The binder covers a surface of uridine kinase, the enzyme that phosphorylates uridine; this one is from Eubacteriales. At one end, the exposed edge of a β-strand offers free backbone positions for another strand to pair with. Beside it run a glycine-rich loop and a helix crowded with arginines, and further along are an aromatic patch and a pair of aspartates. Everything here, the structures and the rankings alike, comes from computation, and no experiment stands behind it.

Target sequence: MHLISPEELASAIADRLARQPAVLVALDGRCGSGKTTLAAQLAERFPQSITVHTDDFYLPPSRRVTGWESIPCANMDIRRLRDEVVAPARAGQAFSYQAYSCREGAYLPPRPLGPAPLVIVEGSYSHHPSLAPYYDIRIFVTCSPDEQARRLRRREGERYSNFVERWIPLEEGYFVEYGIEEKADFEIVTD

Starting binder, 65 residues: MEKKRIVLELTEEQSDLLAVDDEEYMLSMRGPEFLEQLTPEQREFYEFYRAVRDGDPEALARFFR

Co-folded model of the target and the binder:
């Protein structure tokens, strides 16, 4: 078995933990790049950490703006993620939130969390400008377009066209509009 | 100060096991009927990815074996 968590990143997190009582890190990046796997490996290395996934914060369809399908980030409740997770985590506080389950079409029971010395926010749109100023370390996970396509085709088969036509262009638009890749502290390439 | 760029040296097996979680995105876009359209192989990928996301020790151990 091979370790895929970079030692330099783990050391940067550990250095922050030695200097401050609450450290907040966020992983954003390209779909297909493995950001969730990397976040899980970081969490394993820091057992006192907690992880929050942005995919718990999609908006219910009834609360989305008209045309949301073509607007970057418009399907995610960024304000709720900020107010219920990111801001209190930055302050070293306990927090609680209700995940929205797209599977169930409903908010789940409250999930109380923290306080914890390390909080990891993982997922699409986590580096949004409304959230980014709270983070101590911003991590951008990426891979080449060819590797992204290989991984997505392998899993999605014929549904891969949905990614090419919709999700990937929305993601790239978000990265360009807000300079997400350029502003990260770490760029992790998983090719 | 300076962005640090780190290129991981993954084995082919590690690259194939990287979780690609789009289940909640696809549910967000298509609704729960999406799950009924999955092949057995696709369902296996989504189950593995959810286990990784949730920190399941068996799923995580595949990168340590």
């Amino acid at each position: 078995m091979h370790l895929i968590s970079p030692e330099e990143l783990a050391s940067a997190i550990a250095d922050r933990l030695a200097r401050q009582p609450a450290v907040l890190v966020a992983l954003d990046g390209r779909c297909g790049s493995g950001k969730t796997t990397l976040a899980a490996q970081l969490a394993e290395r820091f057992p006192q950490s907690i992880t929050v996934h942005t995919d718990d914060f999609y908006l219910p369809p009834s609360r989305r703006v008209t045309g949301w399908e073509s607007i970057p980030c418009a399907n995610m409740d960024i304000r709720r993620l900020r107010d219920e997770v990111v801001a209190p985590a930055r302050a070293g506080q306990a927090f609680s939130y209700q995940a929205y389950s797209c599977r169930e079409g409903a908010y789940l029971p409250p999930r109380p969390l923290g306080p914890a010395p390390l909080v990891i926010v993982e997922g699409s749109y986590s580096h949004h400008p409304s959230l980014a100023p709270y983070y101590d370390i911003r991590i951008f996970v990426t891979c080449s377009p060819d590797e992204q396509a290989r991984r997505l085709r392998r899993r999605e088969g014929e549904r891969y066209s949905n990614f090419v036509e919709r999700w990937i262009p929305l993601e790239e638009g978000y990265f360009v509009e807000y300079g997400i890749e350029e502003k990260a502290d770490f760029e992790i390439v998983t090719d | 100060m300076e962005k640090k760029r780190i290129v991981l040296e993954l084995t082919e097996e590690q690259s194939d096991l990287l979780a690609v979680d789009d289940e909640e995105y696809m549910l967000s876009m298509r609704g729960p009927e999406f799950l009924e359209q999955l092949t057995p192989e696709q369902r296996e990928f989504y189950e593995f990815y959810r286990a990784v996301r949730d920190g399941d020790p068996e799923a995580l151990a595949r990168f340590f074996r």

In the starting model, the binder's first strand (Lys4 to Val7) runs along target residues Asp185 to Val189. Helix 1 lies near the loop around target Gly34 and the arginines at 150, 151 and 155. Helix 2 reaches the aromatic patch of target Tyr58, Phe163 and Trp167, while helix 4 spans from target Arg155 to Asp55 and Asp56.

## Trial 1: strand 1, a loop and helix 4

The swaps are histidine in place of Lys4, asparagine in place of Asp22 and glutamate in place of Arg50. Together they come out behind the starting design in the prediction, so none is carried forward. Lys4 forms a salt bridge with target Glu8 and lies against Phe186; histidine keeps the Phe186 contact but has only a hydrogen bond to Glu8. Asn22 gains hydrogen bonds to target Lys35 and Ser124, and Glu50 turns a like-charge clash with target Arg103 into a salt bridge. The weaker spot may be position 4, since histidine is less reliably charged than lysine, but the trial can't separate the three.

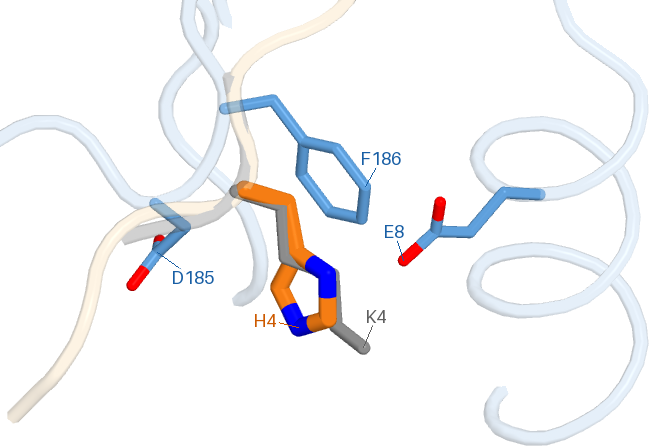
Histidine in place of Lys4, with the old side chain in gray, the new one in orange and target residues Glu8, Asp185 and Phe186 in blue. The close-ups each come from a single predicted structure, whose polar contacts are dashed; some don't hold up in repeat predictions, and the text doesn't count them.

## Trial 2: the start of helix 2

Here lysine replaces Glu24, a single swap. Predicted binding is weaker, and the starting design remains the running best. Glu24 touches target Asp55, Tyr58 and Cys102, and its side chain hydrogen-bonds to the backbone of Cys102. Lysine keeps only the Asp55 contact. Losing that hydrogen bond and the neighboring contacts is a plausible reason for the drop.

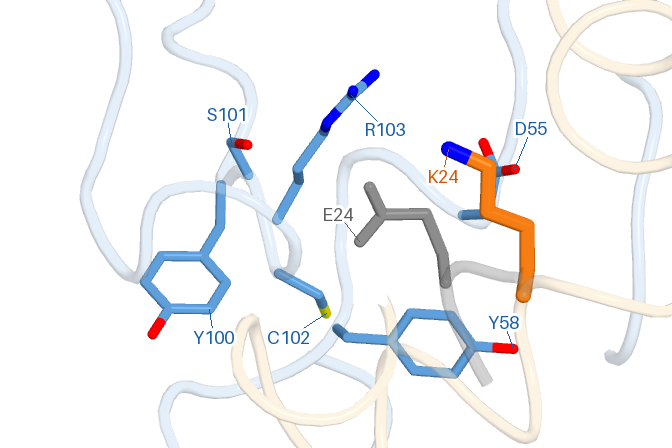
Lysine in place of Glu24, shown with target residues Asp55, Tyr58, Tyr100, Ser101, Cys102 and Arg103.

## Trial 3: helix 2 and helix 3

Three swaps arrive together: methionine in place of Tyr25, tyrosine in place of Arg30 and glutamate in place of Gln37. Predicted affinity increases over the starting design, and all three are carried forward. Tyr25 sits against target Trp167; Met25 keeps that and adds Tyr58 and Phe163. Arg30 has only slight contact with target Arg159 and Asn162, whereas Tyr30 rests on Asn162 and hydrogen-bonds to its backbone. Position 37 stays at the fringe near Arg159 either way. Greasy methionine suits an aromatic patch, which may help, though the credit can't be divided.

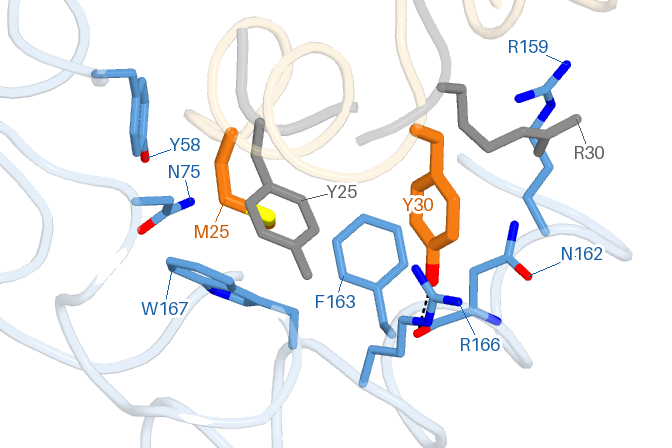
Methionine in place of Tyr25 and tyrosine in place of Arg30, shown with target residues Tyr58, Asn75, Arg159, Asn162, Phe163, Arg166 and Trp167.

## Trial 4: the two sides of target Asp55

Alanine goes in place of Glu24, and isoleucine in place of Arg53 on helix 4. The pair comes out behind the running best in the prediction, and neither swap is kept. Ala24 still touches target Asp55 and Tyr58 but loses the hydrogen bond to the Cys102 backbone. Arg53 forms salt bridges with target Asp55 and Asp56; Ile53 keeps contact with His53 only. An uncharged side chain can't answer two aspartates, a likely part of the loss, although both swaps give something up.

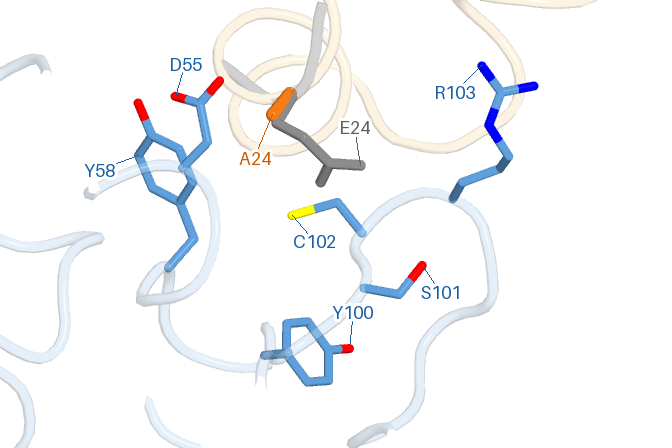
Alanine in place of Glu24, shown with target residues Asp55, Tyr58, Tyr100, Ser101, Cys102 and Arg103.

## Trial 5: helix 1 and helix 4 beside the arginines

Glycine stands in place of Val20 and leucine in place of Phe45. Predicted binding is stronger than the running best, and both swaps are carried forward. Val20 lies against target Arg155, which Gly20 hardly meets. Phe45 covers target Arg154 and Arg155; Leu45 covers only Arg155. So both positions lose contact, and the direct contacts don't explain the gain. Elsewhere, the backbones of the binder's Ser15 and Asp16 pick up hydrogen bonds to target Arg151 and Arg154. Smaller side chains may let helix 1 settle closer, but that is a guess.

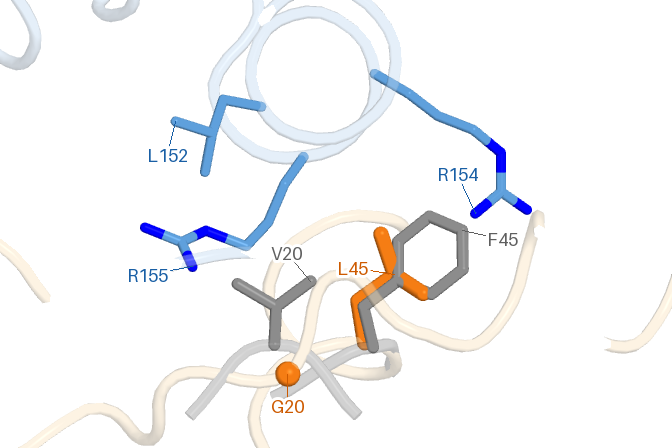
Leucine in place of Phe45 and glycine in place of Val20, shown with target residues Leu152, Arg154 and Arg155.

## Trial 6: helix 2 and the last helix

The swaps are glutamate in place of Tyr30 and histidine in place of Phe63. The prediction barely separates this version from the running best, which stays as it is. Tyr30 now lies against target Arg159 and hydrogen-bonds to Asn162 and to the Phe163 backbone. Glu30 keeps the Asn162 bond and adds a salt bridge with Arg159. Phe63 rests on target Thr37, and His63 adds hydrogen bonds to Thr37 and Met1. A glutamate's charge suits an arginine neighbor, which may offset what the tyrosine ring gave.

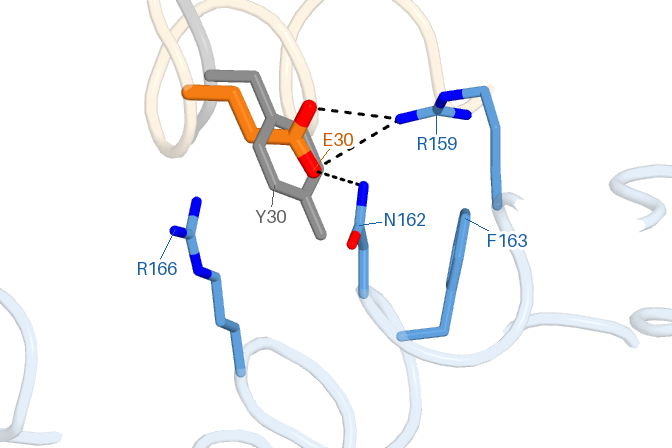
Glutamate in place of Tyr30, shown with target residues Arg159, Asn162, Phe163 and Arg166.

## Trial 7: strand 1, helix 2 and helix 4

Leucine replaces Lys4, aspartate replaces Glu23 and tryptophan replaces Val52. Predicted affinity decreases, and all three are dropped. Leu4 keeps target Phe186 and gains Ile4, but loses the salt bridge with Glu8 and one of two strand pairings. Asp23 trades a salt bridge with target Arg103 for one with Arg159. Trp52 leaves Thr37 for Ala40 and His53. The whole binder also shifts, and its Arg5 and Val7 lose their hold on target Val189. Bulky tryptophan could be what pushes it, but the trial can't show that.

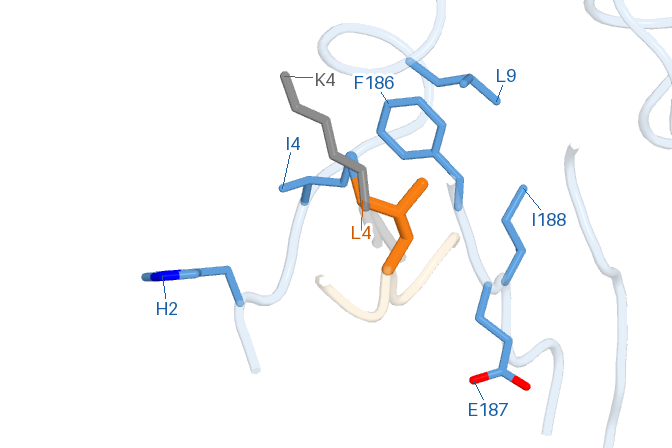
Leucine in place of Lys4, with the old binder laid onto the new pose and target residues His2, Ile4, Leu9, Phe186, Glu187 and Ile188.

## Trial 8: the end of strand 1

One swap: glycine in place of Leu8. It falls far behind the running best in the prediction, and Leu8 stays. The leucine sits against target Pro6 and Ile188, while its backbone pairs with Val189. Gly8 keeps none of this and only grazes Asp191. The pose moves, and the binder's Lys4 loses its pairing with target Asp185 and Glu187 too. Glycine has no side chain to bury against those greasy residues, which probably loosens the strand.

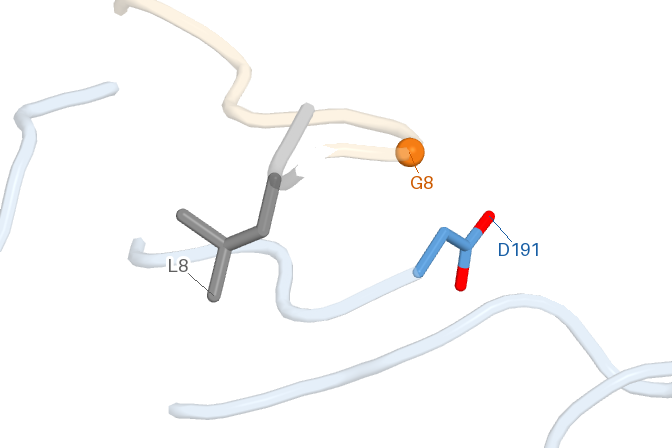
Glycine in place of Leu8, with the old binder laid onto the new pose and target residue Asp191.

## Trial 9: helix 1 and helix 5

Leucine takes the place of Ala19, and phenylalanine the place of Leu60. Predicted binding is much weaker, so the running best is unchanged. Ala19 touches target Arg151, and its backbone hydrogen-bonds to Arg155. Leu19 keeps both and adds Gly32; Phe60 keeps Ala40 and adds Glu44. More contact, then, yet a large loss. The backbone hydrogen bonds from the binder's Ser15 and Asp16 disappear, so extra bulk may be disturbing helix 1, though either swap could be responsible.

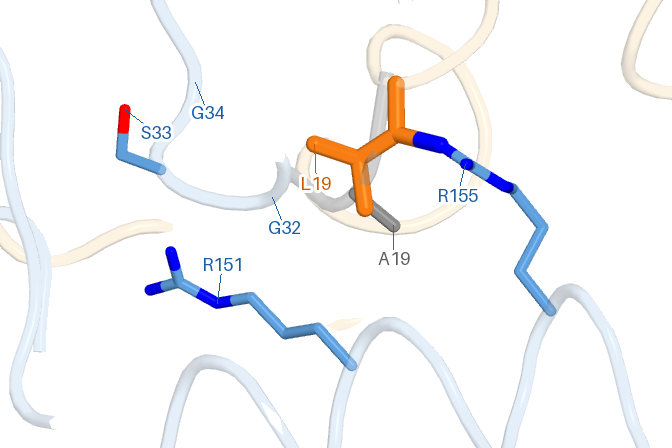
Leucine in place of Ala19, shown with target residues Gly32, Ser33, Gly34, Arg151 and Arg155.

## Trial 10: the middle of helix 2

Tyrosine goes in place of Met26, alone. The result is a decrease in predicted affinity, and methionine stays. Met26 touches target Glu156 and Phe163; Tyr26 keeps only Phe163. The binder's Lys4 also loses its salt bridge with target Glu8, and Asp16 its backbone hydrogen bond to Arg154. The rigid ring may simply fit this spot less well than a flexible methionine.

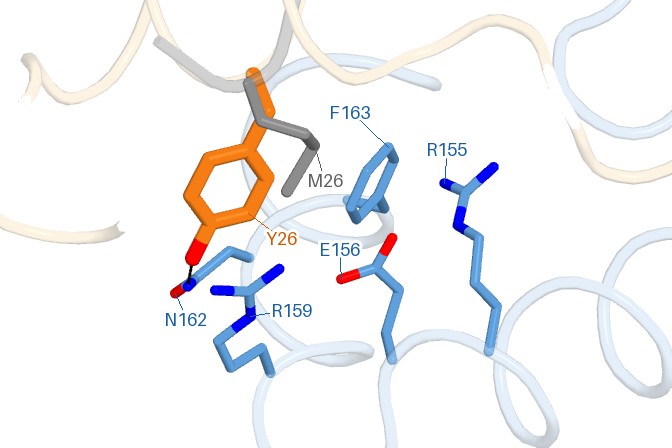
Tyrosine in place of Met26, shown with target residues Arg155, Glu156, Arg159, Asn162 and Phe163.

## Trial 11: helix 3

Tyrosine replaces Phe34, again a lone swap. It comes out ahead of the running best in the prediction and is carried forward. Phe34 lies against target Arg159. Tyr34 keeps that contact, adds Glu156 and hydrogen-bonds to it. The added hydroxyl gives a polar neighbor something to bond with, the likely source of the gain. The binder's Glu24 loses its hydrogen bond to the Cys102 backbone in this model, so that bond is evidently not essential to a good prediction.

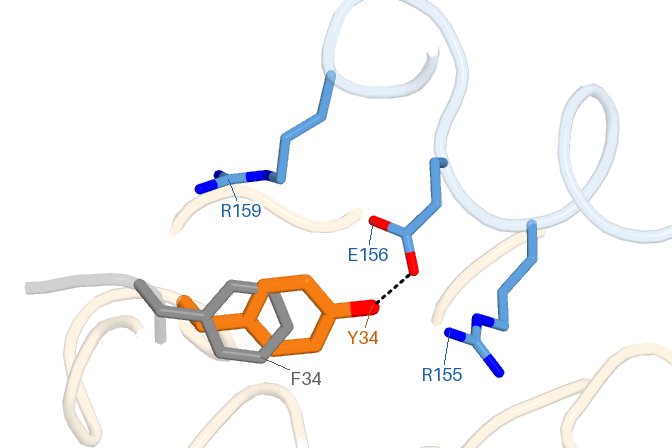
Tyrosine in place of Phe34, shown with target residues Arg155, Glu156 and Arg159.

## Trial 12: helix 4 near target Arg103

Phenylalanine stands in place of Tyr46, which differs by one hydroxyl. Predicted affinity drops a long way, and the tyrosine stays. The contacts don't explain this: Tyr46 has only slight contact with target Arg103, while Phe46 gains Arg155. Some of the binder's Asp21 contacts with target Gly34, Lys35 and Thr36 vanish, but the link to position 46 is unclear.

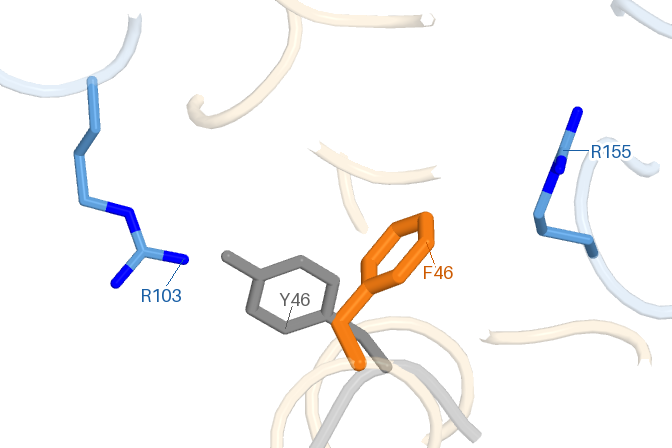
Phenylalanine in place of Tyr46, shown with target residues Arg103 and Arg155.

## Trial 13: the loop after strand 1, and helix 2

Serine replaces Glu9 and valine replaces Met29. Predicted binding is stronger than the running best, and both swaps are carried forward. Glu9 only brushes target His2, and Ser9 has no lasting contact. At position 29, methionine and valine both rest on target Trp167. The visible gains lie elsewhere: the binder's Glu2 now hydrogen-bonds to the backbone of target Met1, and Lys3 pairs with His2 through the backbone. Why these two swaps would bring that about isn't clear from the contacts.

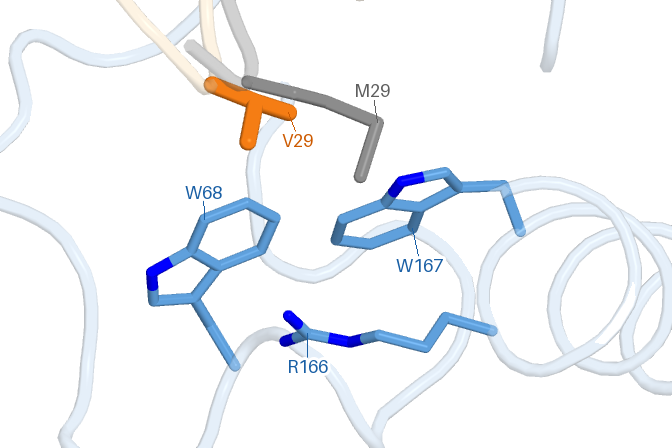
Valine in place of Met29, shown with target residues Trp68, Arg166 and Trp167.

## Trial 14: helix 1 again

Asparagine takes the place of Ala19 by itself. It ranks far behind the running best in the prediction, so alanine remains. Asn19 keeps the backbone hydrogen bond to target Arg155 but loses contact with Arg151. The binder's Glu2 lets go of target Met1, and Asp16 loses its salt bridge with Arg154. As with leucine here, a larger side chain may be unwelcome.

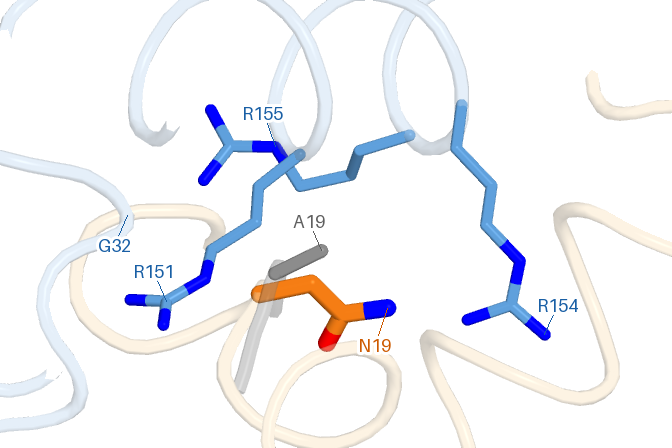
Asparagine in place of Ala19, shown with target residues Gly32, Arg151, Arg154 and Arg155.

## Trial 15: the first loop and helix 2

Tyrosine replaces Glu2, arginine replaces Glu23 and tryptophan replaces Val29. The trio comes out behind in the prediction, and none is kept. Tyr2 loses the contacts with target Met1. Arg23 faces Arg155, a like charge, where Glu23 rested on it. Trp29 gathers many neighbors, among them Trp68, Arg166 and Leu170, without rescuing the result. Another positive charge beside the target's arginines is a reasonable suspect, but not an isolated one.

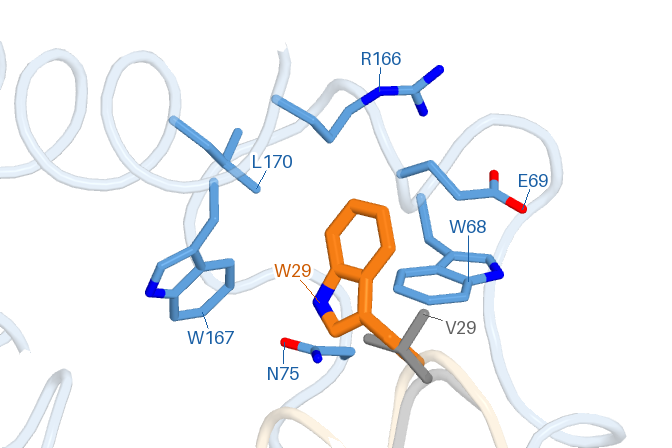
Tryptophan in place of Val29, shown with target residues Trp68, Glu69, Asn75, Arg166, Trp167 and Leu170.

## Trial 16: the first loop and helix 1

Asparagine goes in place of Glu2, and tryptophan in place of Ser15. Predicted affinity decreases sharply, and both are dropped. Asn2 has no steady contact with the target. Ser15 hydrogen-bonds to target Glu147, Arg150 and Arg151; Trp15 instead covers Gly34, Thr37 and Thr190 and bonds to Gln41. The binder's Arg5 also loses its salt bridge with target Glu187. A side chain as large as tryptophan may push the nearby strand out of place, though the swap at position 2 clouds the reading.

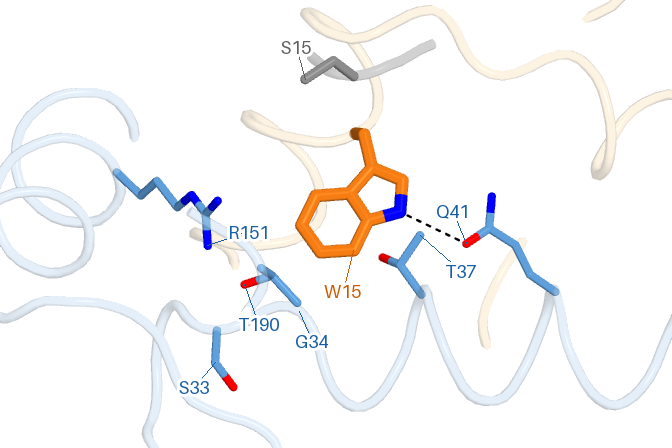
Tryptophan in place of Ser15, with the old binder laid onto the new pose and target residues Ser33, Gly34, Thr37, Gln41, Arg151 and Thr190.

## Trial 17: three positions facing the glycine-rich loop

Leucine stands in place of Ser15, aspartate in place of Leu18 and glutamate in place of Asp21. The prediction shows essentially no change, and the running best stands. Leu15 gives up the serine's hydrogen bonds and keeps Arg151. Leu18 lies against target Gly34, Thr37, Arg151 and Thr190; Asp18 gives up the last two but hydrogen-bonds along residues 34 to 37. Glu21 keeps the salt bridge with Lys35 but loses the bonds to the loop's backbone. New polar contacts may be balancing lost ones.

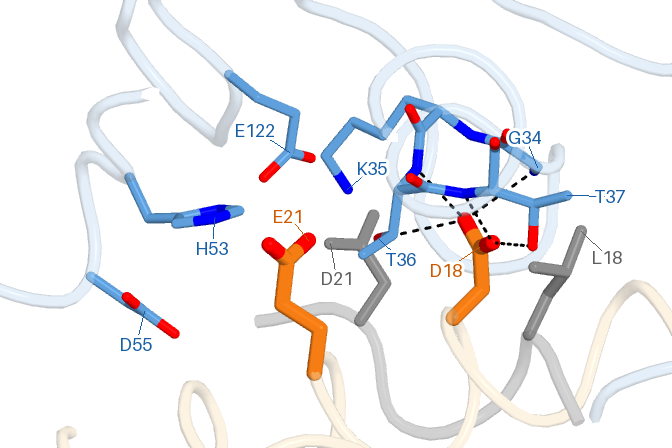
Glutamate in place of Asp21 and aspartate in place of Leu18, with the old binder laid onto the new pose and target residues Gly34, Lys35, Thr36, Thr37, His53, Asp55 and Glu122.

## Trial 18: just before strand 1

Tyrosine replaces Lys3 as a single swap. Predicted binding is far weaker, and lysine stays. Lys3 forms a salt bridge with target Glu187, hydrogen-bonds to the Glu181 backbone, touches Phe186 and pairs with His2 through its own backbone. Tyr3 keeps only Glu187, by contact and a hydrogen bond. Tyrosine lacks the positive charge that suits this acidic stretch, a likely reason for the loss.

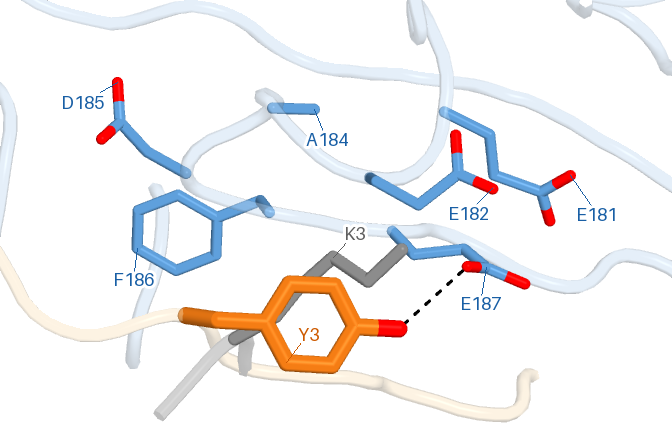
Tyrosine in place of Lys3, shown with target residues Glu181, Glu182, Ala184, Asp185, Phe186 and Glu187.

## The overall best

The best design is the one reached in trial 13, with the swaps kept from trials 3, 5, 11 and 13. Its predicted binding is far stronger than the starting design's.

Final binder: MEKKRIVLSLTEEQSDLLAGDDEEMMLSVYGPEYLEELTPEQRELYEFYRAVRDGDPEALARFFR

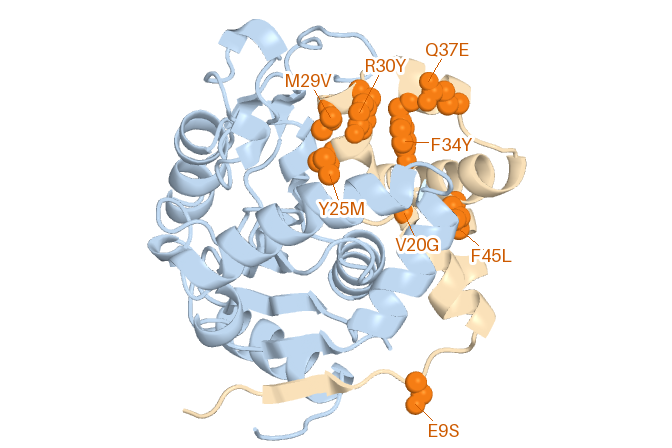
The whole final complex, with the target in pale blue, the binder in pale orange and the side chains that differ from the start as orange spheres.

## What this target wants from a binder

The predictions favor a strand that pairs with target residues 185 to 189, anchored by a greasy side chain at position 8 and a lysine at position 3. Lysine at position 4 also looks worth keeping, though both of its replacements were tried in company.

On helix 1, they favor small alanine at position 19: asparagine alone does badly, and leucine does too, alongside another swap. Position 15 seems to tolerate leucine but perhaps not tryptophan, and neither was tested alone. Asp16 and Asp21 give the target's arginines and Lys35 the negative charge they suit.

Along helices 2 and 3, methionine at position 26 beats tyrosine against Phe163, and methionine at 25 is in keeping with the aromatic patch. Tyrosine at 34 is the clearest gain, reaching both Glu156 and Arg159. Position 30 appears to accept tyrosine or glutamate. Glutamate at 24 is favored over lysine, even though its contacts vary between models.

On helix 4, keep Tyr46, for reasons the contacts don't reveal, and probably Arg53, which faces two aspartates. What to avoid is glycine in the pairing strand, bulk on helix 1, and, more tentatively, added positive charge beside the target's arginines. More contact alone is no guide: several swaps gained neighbors and still lost predicted affinity.